Student: The target is the bacterial hydrogenase maturation nickel metallochaperone HypA.

Target sequence: MHDLLAAKDILDAALKEAERKNLKKITKLVIELGKIIDHGEGISQENLEFNLKMVAKGTLAENAQIVIKGINQPVVRLVELEGE

Starting minibinder: QNLRPLLEFEMEDGDGDSYRASVLRDEDDGAYVIRFENLNTGEVDQLRQERREAGHILEALYERGKETGNEKMMADIEEYYRKEYPDEVFLDQ

Folding the sequences together gives this model.
């Protein structure tokens, strides 16, 4: 599950940023998901969301709203984080 | 590395690929390894987790089994979870 490692990387980045900002809870994650191109398999939005929810359980990001925006670039990246 | 298998079950992802999921204990440092082998491609991914983190992942996988109607997956996870996490109330809900 390539999307499992991507989800873990996104969560770790979000948790690190939340720590830097001294947030006590992450309420929203906005992710850009690219599916490009001549490389064959991309990460599905459904799988990425499931894996994010799975690895976020028990963390500051548990129950965060997950917004995934499709883009025409070969990237999967966290672009926005909201918290309290 | 001394990995002892604790739990194994099969599941599918949203794209219809079949996976063998495993929980293993690393006897050298006490970590829990959550391993997913894609049965269609042979690719393997894994996470090293502390005991509590592994428990939370199993809760998510149990909910996945419920959402997808995979009763064997749910039963296998439940049997292991009750033995490993006897003080947790997750399955009582």
């Amino acid at each position: 599950m390539h999307d499992l490692l991507a989800a873990k990387d996104i969560l770790d980045a979000a948790l690190k940023e939340a720590e830097r900002k001294n947030l006590k809870k992450i309420t929203k994650l906005v992710i850009e998901l690219g599916k490009i191109i001549d490389h064959g398999e991309g990460i599905s939005q459904e799988n990425l969301e499931f894996n994010l929810k799975m690895v976020a359980k028990g963390t500051l990001a548990e129950n965060a709203q997950i917004v995934i925006k499709g883009i025409n670039q070969p990237v999967v990246r966290l672009v926005e984080l909201e918290g309290e | 590395q001394n990995l002892r298998p604790l739990l194994e079950f099969e599941m599918e992802d949203g794209d219809g690929d079949s996976y063998r999921a495993s929980v293993l204990r690393d006897e050298d440092d006490g970590a829990y390894v959550i391993r997913f082998e894609n049965l269609n491609t042979g690719e393997v991914d894994q996470l090293r987790q502390e005991r509590r983190e592994a428990g939370h992942i199993l809760e998510a996988l149990y909910e996945r089994g419920k959402e997808t109607g995979n009763e064997k997956m749910m039963a296998d996870i439940e049997e292991y979870y009750r033995k490993e996490y006897p003080d947790e109330v997750f399955l009582d809900q």

Tutor: All structures and binding outcomes here are computed predictions, not laboratory measurements.

Student: The binder's Leu47, on strand 4, rests against the target's Leu4. Does L47D make this a better binder?

Tutor: No, a worse one, by prediction. The mutant has no reliable placement on the target. Aspartate probably puts a charge where the target's leucine needs a nonpolar partner.

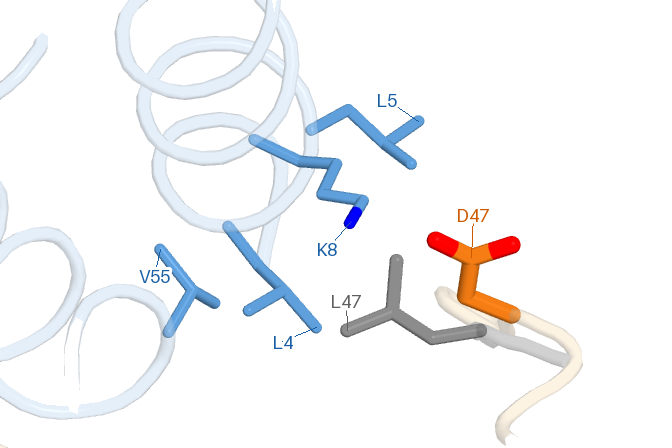
L47D on the baseline's pose near target Leu4, Leu5, Lys8 and Val55, with the old side chain gray, the new one orange and target residues blue. The close-ups each come from a single predicted structure, whose polar contacts are dashed; only those that persist from model to model count as bonds in the text.

Student: Gly14, in a binder loop, hydrogen-bonds through its backbone to the target's Asn47. How would G14L change engagement?

Tutor: It leaves predicted engagement about the same, so the baseline stays. Leucine lies against Asn47, but the hydrogen bond goes, as does a salt bridge from binder Glu59 to target Lys57. The gain and losses may roughly cancel.

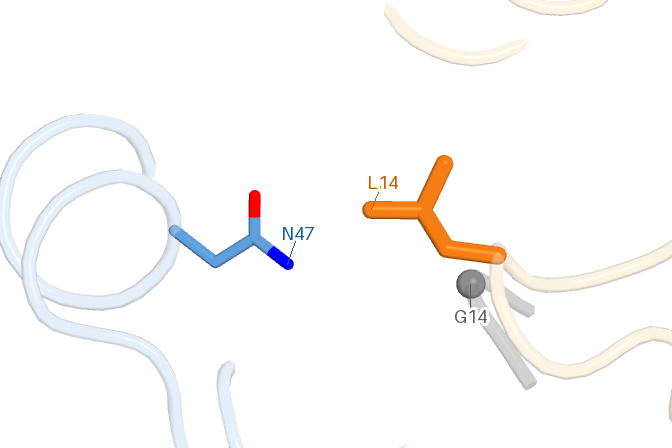
G14L beside target Asn47, with the old binder laid onto the new pose.

Student: The binder's Tyr19, on strand 2, touches the target's Met1. How do you rate Y19W for binding?

Tutor: Harmful, most likely. No convincing complex is predicted, so there are no new contacts to read. Tryptophan's larger double ring may fit poorly beside the start of the target chain.

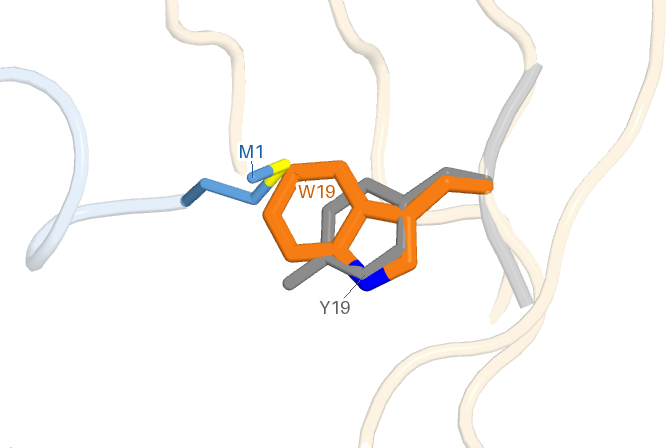
Y19W on the baseline's pose, beside target Met1.

Student: Glu43, on the binder's strand 4, hydrogen-bonds to the target's His2. Does E43D enhance binding?

Tutor: No, predicted binding is essentially unaltered, and the swap is not kept. The shorter aspartate still touches His2, without the hydrogen bond, and binder Glu59 again loses its salt bridge. Neither interaction seems decisive.

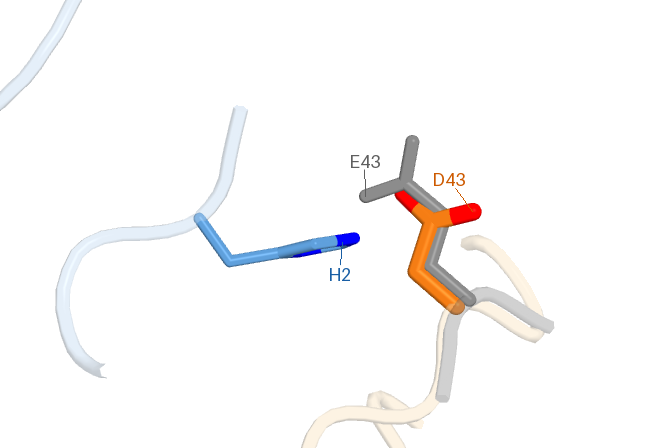
E43D beside target His2.

Student: The binder's Gln49, also on strand 4, only grazes the target's Lys8. Should Q49R be considered a downgrade from the baseline?

Tutor: Yes, a predicted downgrade, and the binder's position becomes uncertain. Arginine would bring a positive charge close to that of Lys8, so repulsion is a plausible cause.

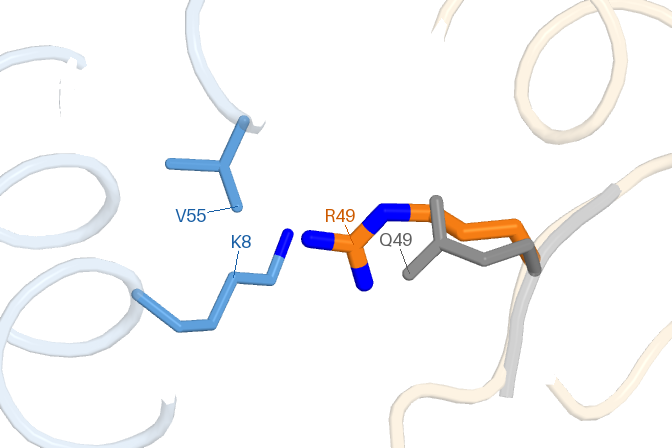
Q49R on the baseline's pose, near target Lys8 and Val55.

Student: Arg64, on the binder's helix 1, lies against the target's Phe50. Does R64A make a better binder?

Tutor: No, it is predicted to be worse. Alanine makes no lasting target contact, and the binder shifts: its Phe36 moves from target Leu4 to Leu5, and its Glu59 loses the salt bridge. Arginine's long side chain probably supplies the reach needed to cover the aromatic ring.

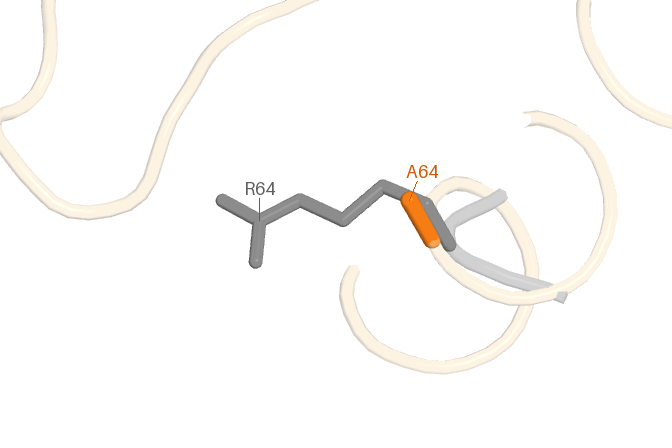
R64A with the old binder laid onto the new pose, and no target residue near enough to draw.

Student: The binder's Asp45, on strand 4, touches target Leu5, while its Arg64 meets target Phe50. How would D45A together with R64V change engagement?

Tutor: The pair weakens predicted engagement and leaves no dependable pose. Valine may be too short to reach Phe50, and alanine removes a polar group, but I cannot divide the blame between them.

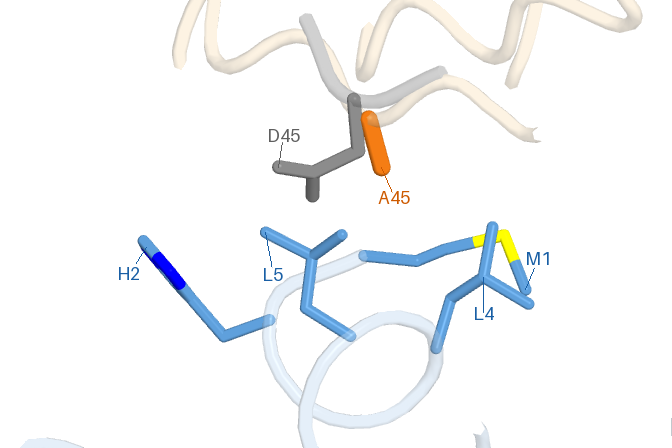
D45A on the baseline's pose, near target Met1, His2, Leu4 and Leu5.

Student: Take binder Asp45 again, against target Leu5, plus Ala60 on helix 1, against target Met54. How do you rate D45S with A60Y?

Tutor: Very harmful, most likely, with no credible docking in the prediction. Tyrosine could crowd a spot where alanine lets the helix approach Met54 closely. Neither swap appears alone, though, so serine may contribute too.

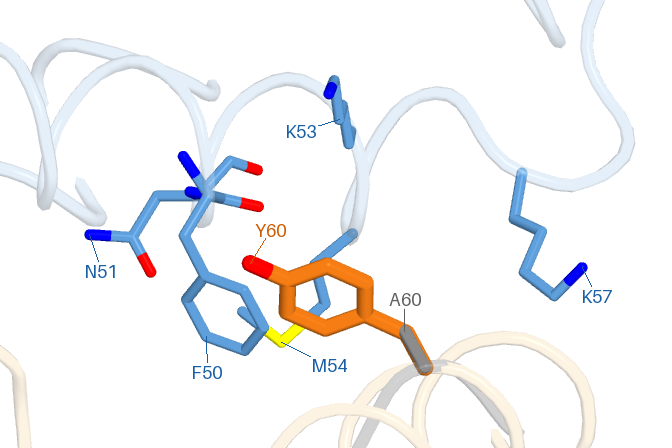
A60Y on the baseline's pose, among target Phe50, Asn51, Lys53, Met54 and Lys57.

Student: Does D45W alone, replacing the binder's aspartate beside target Leu5, enhance binding?

Tutor: No, it sharply reduces predicted binding, and the mutant finds no settled position. There is probably too little room for tryptophan where this strand meets the target's first residues.

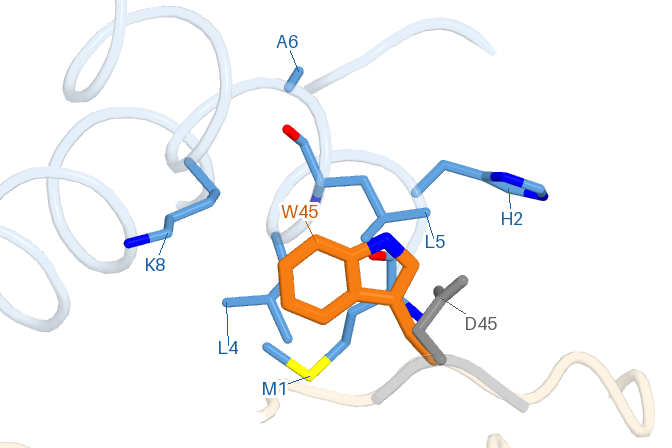
D45W on the baseline's pose, near target Met1, His2, Leu4, Leu5, Ala6 and Lys8.

Student: D45F puts phenylalanine at that same contact with target Leu5. Is it a downgrade?

Tutor: Yes, a computed downgrade, though milder than with tryptophan. The placement is again unreliable. Bulk may matter, but the double mutants carrying alanine or serine also lose ground, which would fit a preference for aspartate's compact, charged group.

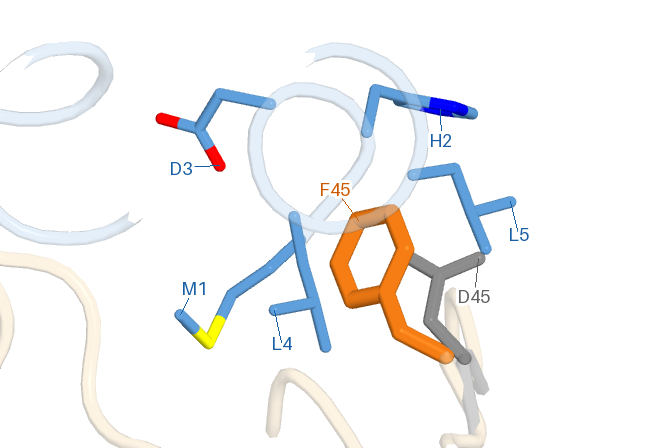
D45F on the baseline's pose, near target Met1 through Leu5.

Student: Back to the binder's Ala60, which sits against target Met54. Does A60D make a better binder?

Tutor: No, a far worse one in the prediction, with no trustworthy complex. Pressing a carboxylate against methionine would strip away its water without supplying a polar partner. This position seems to suit something small and nonpolar.

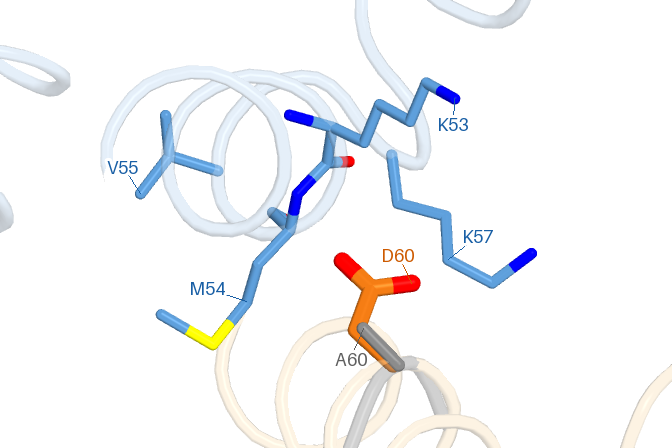
A60D on the baseline's pose, near target Lys53, Met54, Val55 and Lys57.

Student: Phe36, on the binder's strand 3, contacts the target's Met1 and Leu4. How would F36D change engagement?

Tutor: It greatly weakens modelled engagement, and no clear binding arrangement emerges. The likely cost is twofold: a broad hydrophobic ring disappears, and a charge takes its place beside two greasy side chains.

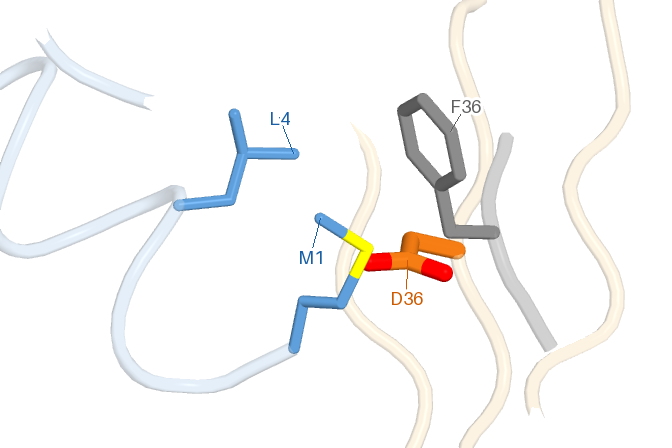
F36D on the baseline's pose, beside target Met1 and Leu4.

Student: Return to the binder's Leu47, against target Leu4. How do you rate L47I?

Tutor: Beneficial, according to the prediction, and it becomes the baseline. Ile47 keeps the Leu4 contact and also reaches target Leu5 and Lys8, while binder Asp45 gains a hydrogen bond to the backbone of Leu4. Isoleucine is still nonpolar but branches nearer the backbone, a shape that suits strands and may seat this one better against the target helix.

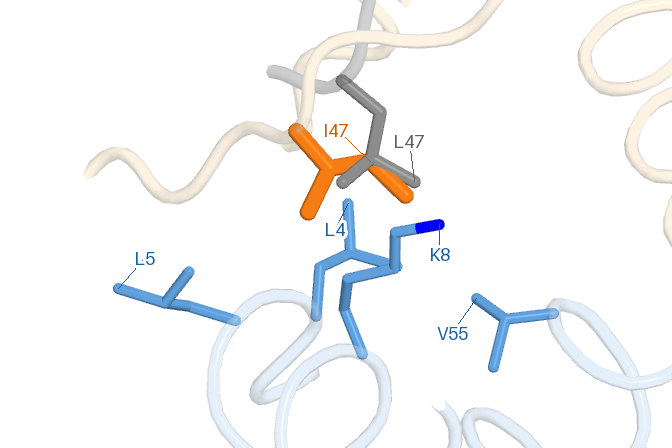
L47I among target Leu4, Leu5, Lys8 and Val55.

Student: On that baseline, binder Gly14 still makes its backbone hydrogen bond to target Asn47. Does G14F enhance binding?

Tutor: Yes, it greatly enhances predicted binding, and joins L47I in the baseline. Phe14 preserves the hydrogen bond and lies against target Glu46, Asn47 and Phe50. Binder Glu43 also settles against target His2. The flat ring apparently covers a patch that leucine, touching only Asn47, could not span.

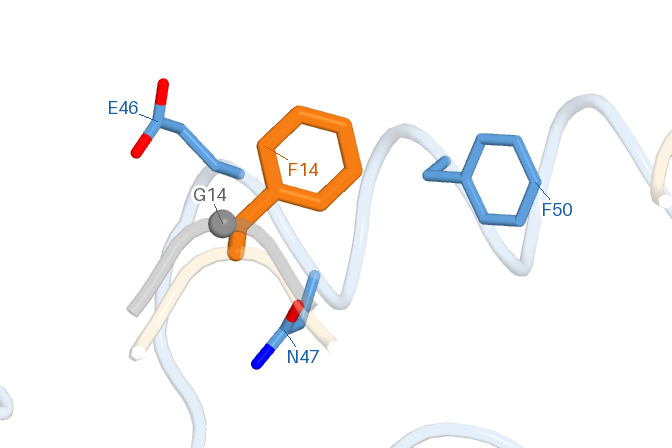
G14F beside target Glu46, Asn47 and Phe50.

Student: The binder's Gln1, in a loop, has no stable target contact, and its Tyr19 now only brushes target Met1. Is Q1S with Y19L a downgrade?

Tutor: No, a predicted upgrade, and both swaps carry forward. Neither new residue touches the target consistently. Binder Asp15 gains a hydrogen bond to target Ser44, while binder Glu43 loses its hydrogen bond and packing with target His2. These contacts do not clearly explain the gain, and neither swap can be credited alone.

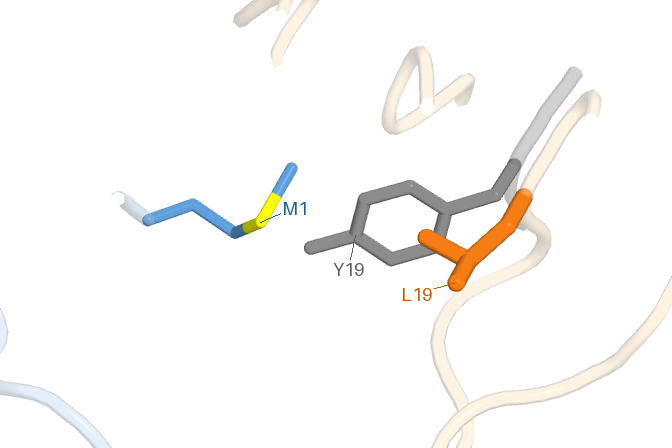
Y19L near target Met1.

Student: The binder's loop residue Asp15 hydrogen-bonds to target Ser44 and Asn47, and its Gln46, on strand 4, skims target Leu4 and Leu5. Do D15Y and Q46L together make a better binder?

Tutor: No, a far worse one is predicted, without a reliable pose, so the baseline stands. Tyrosine probably cannot reproduce aspartate's compact hydrogen bonding, although Q46L may share the responsibility.

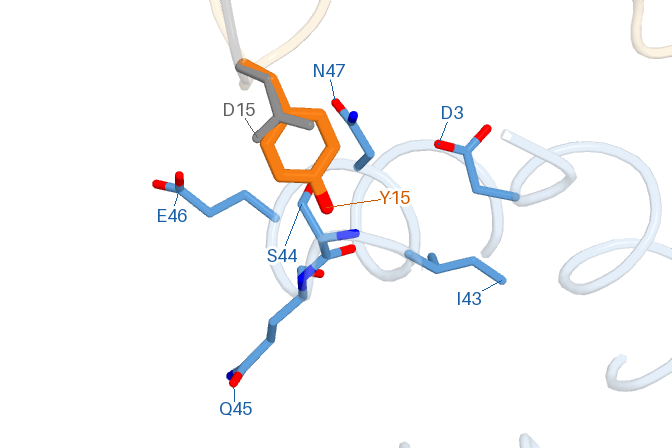
D15Y on the baseline's pose, near target Asp3 and Ile43 through Asn47.

Student: Which design comes out best overall?

Tutor: The one carrying Q1S, G14F, Y19L and L47I. It is predicted to bind far better than the starting design, with a confidently modelled interface.

Final sequence: SNLRPLLEFEMEDFDGDSLRASVLRDEDDGAYVIRFENLNTGEVDQIRQERREAGHILEALYERGKETGNEKMMADIEEYYRKEYPDEVFLDQ

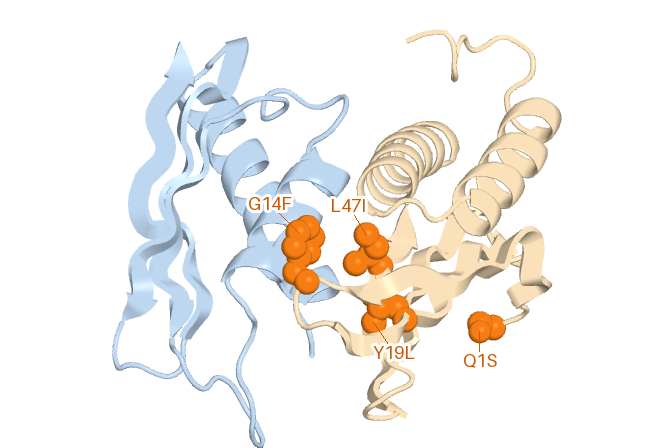
The whole final complex, with the target pale blue, the binder pale orange and side chains that differ from the start as orange spheres.

Student: What does this target want from a binder?

Tutor: The predictions favor nonpolar cover for two patches on the target's helices, one at Leu4 and Leu5, the other at Phe50 and Met54. The binder's branched Ile47 serves the first, and its aromatic Phe36 bridges both. On the binder's helix, Ile57, a small Ala60 and Leu61 meet Met54, while Leu61 and the long Arg64 meet Phe50. An aromatic ring at binder position 14 also reaches Phe50 and gives the largest predicted gain.

Around these patches, they favor precise polar contacts. Binder Asp13, Asp15 and the backbone of Phe14 hydrogen-bond to target Asn47, with Asp15 also holding target Ser44. In the final design, binder Asp45 bonds to the backbone of target Asp3, Leu4 and Leu5 despite the nearby like charge of Asp3, as aspartate often does at the start of a helix. Binder Gln49 bonds to target Lys8, and binder Glu43 to the backbone of target Met1.

On the binder, the predictions argue against aspartate at 36, 47 or 60, large rings at 45, tryptophan at 19, arginine at 49 and shortening Arg64. Tyrosine at 15 or 60 also looks risky, though that evidence comes only from double mutants.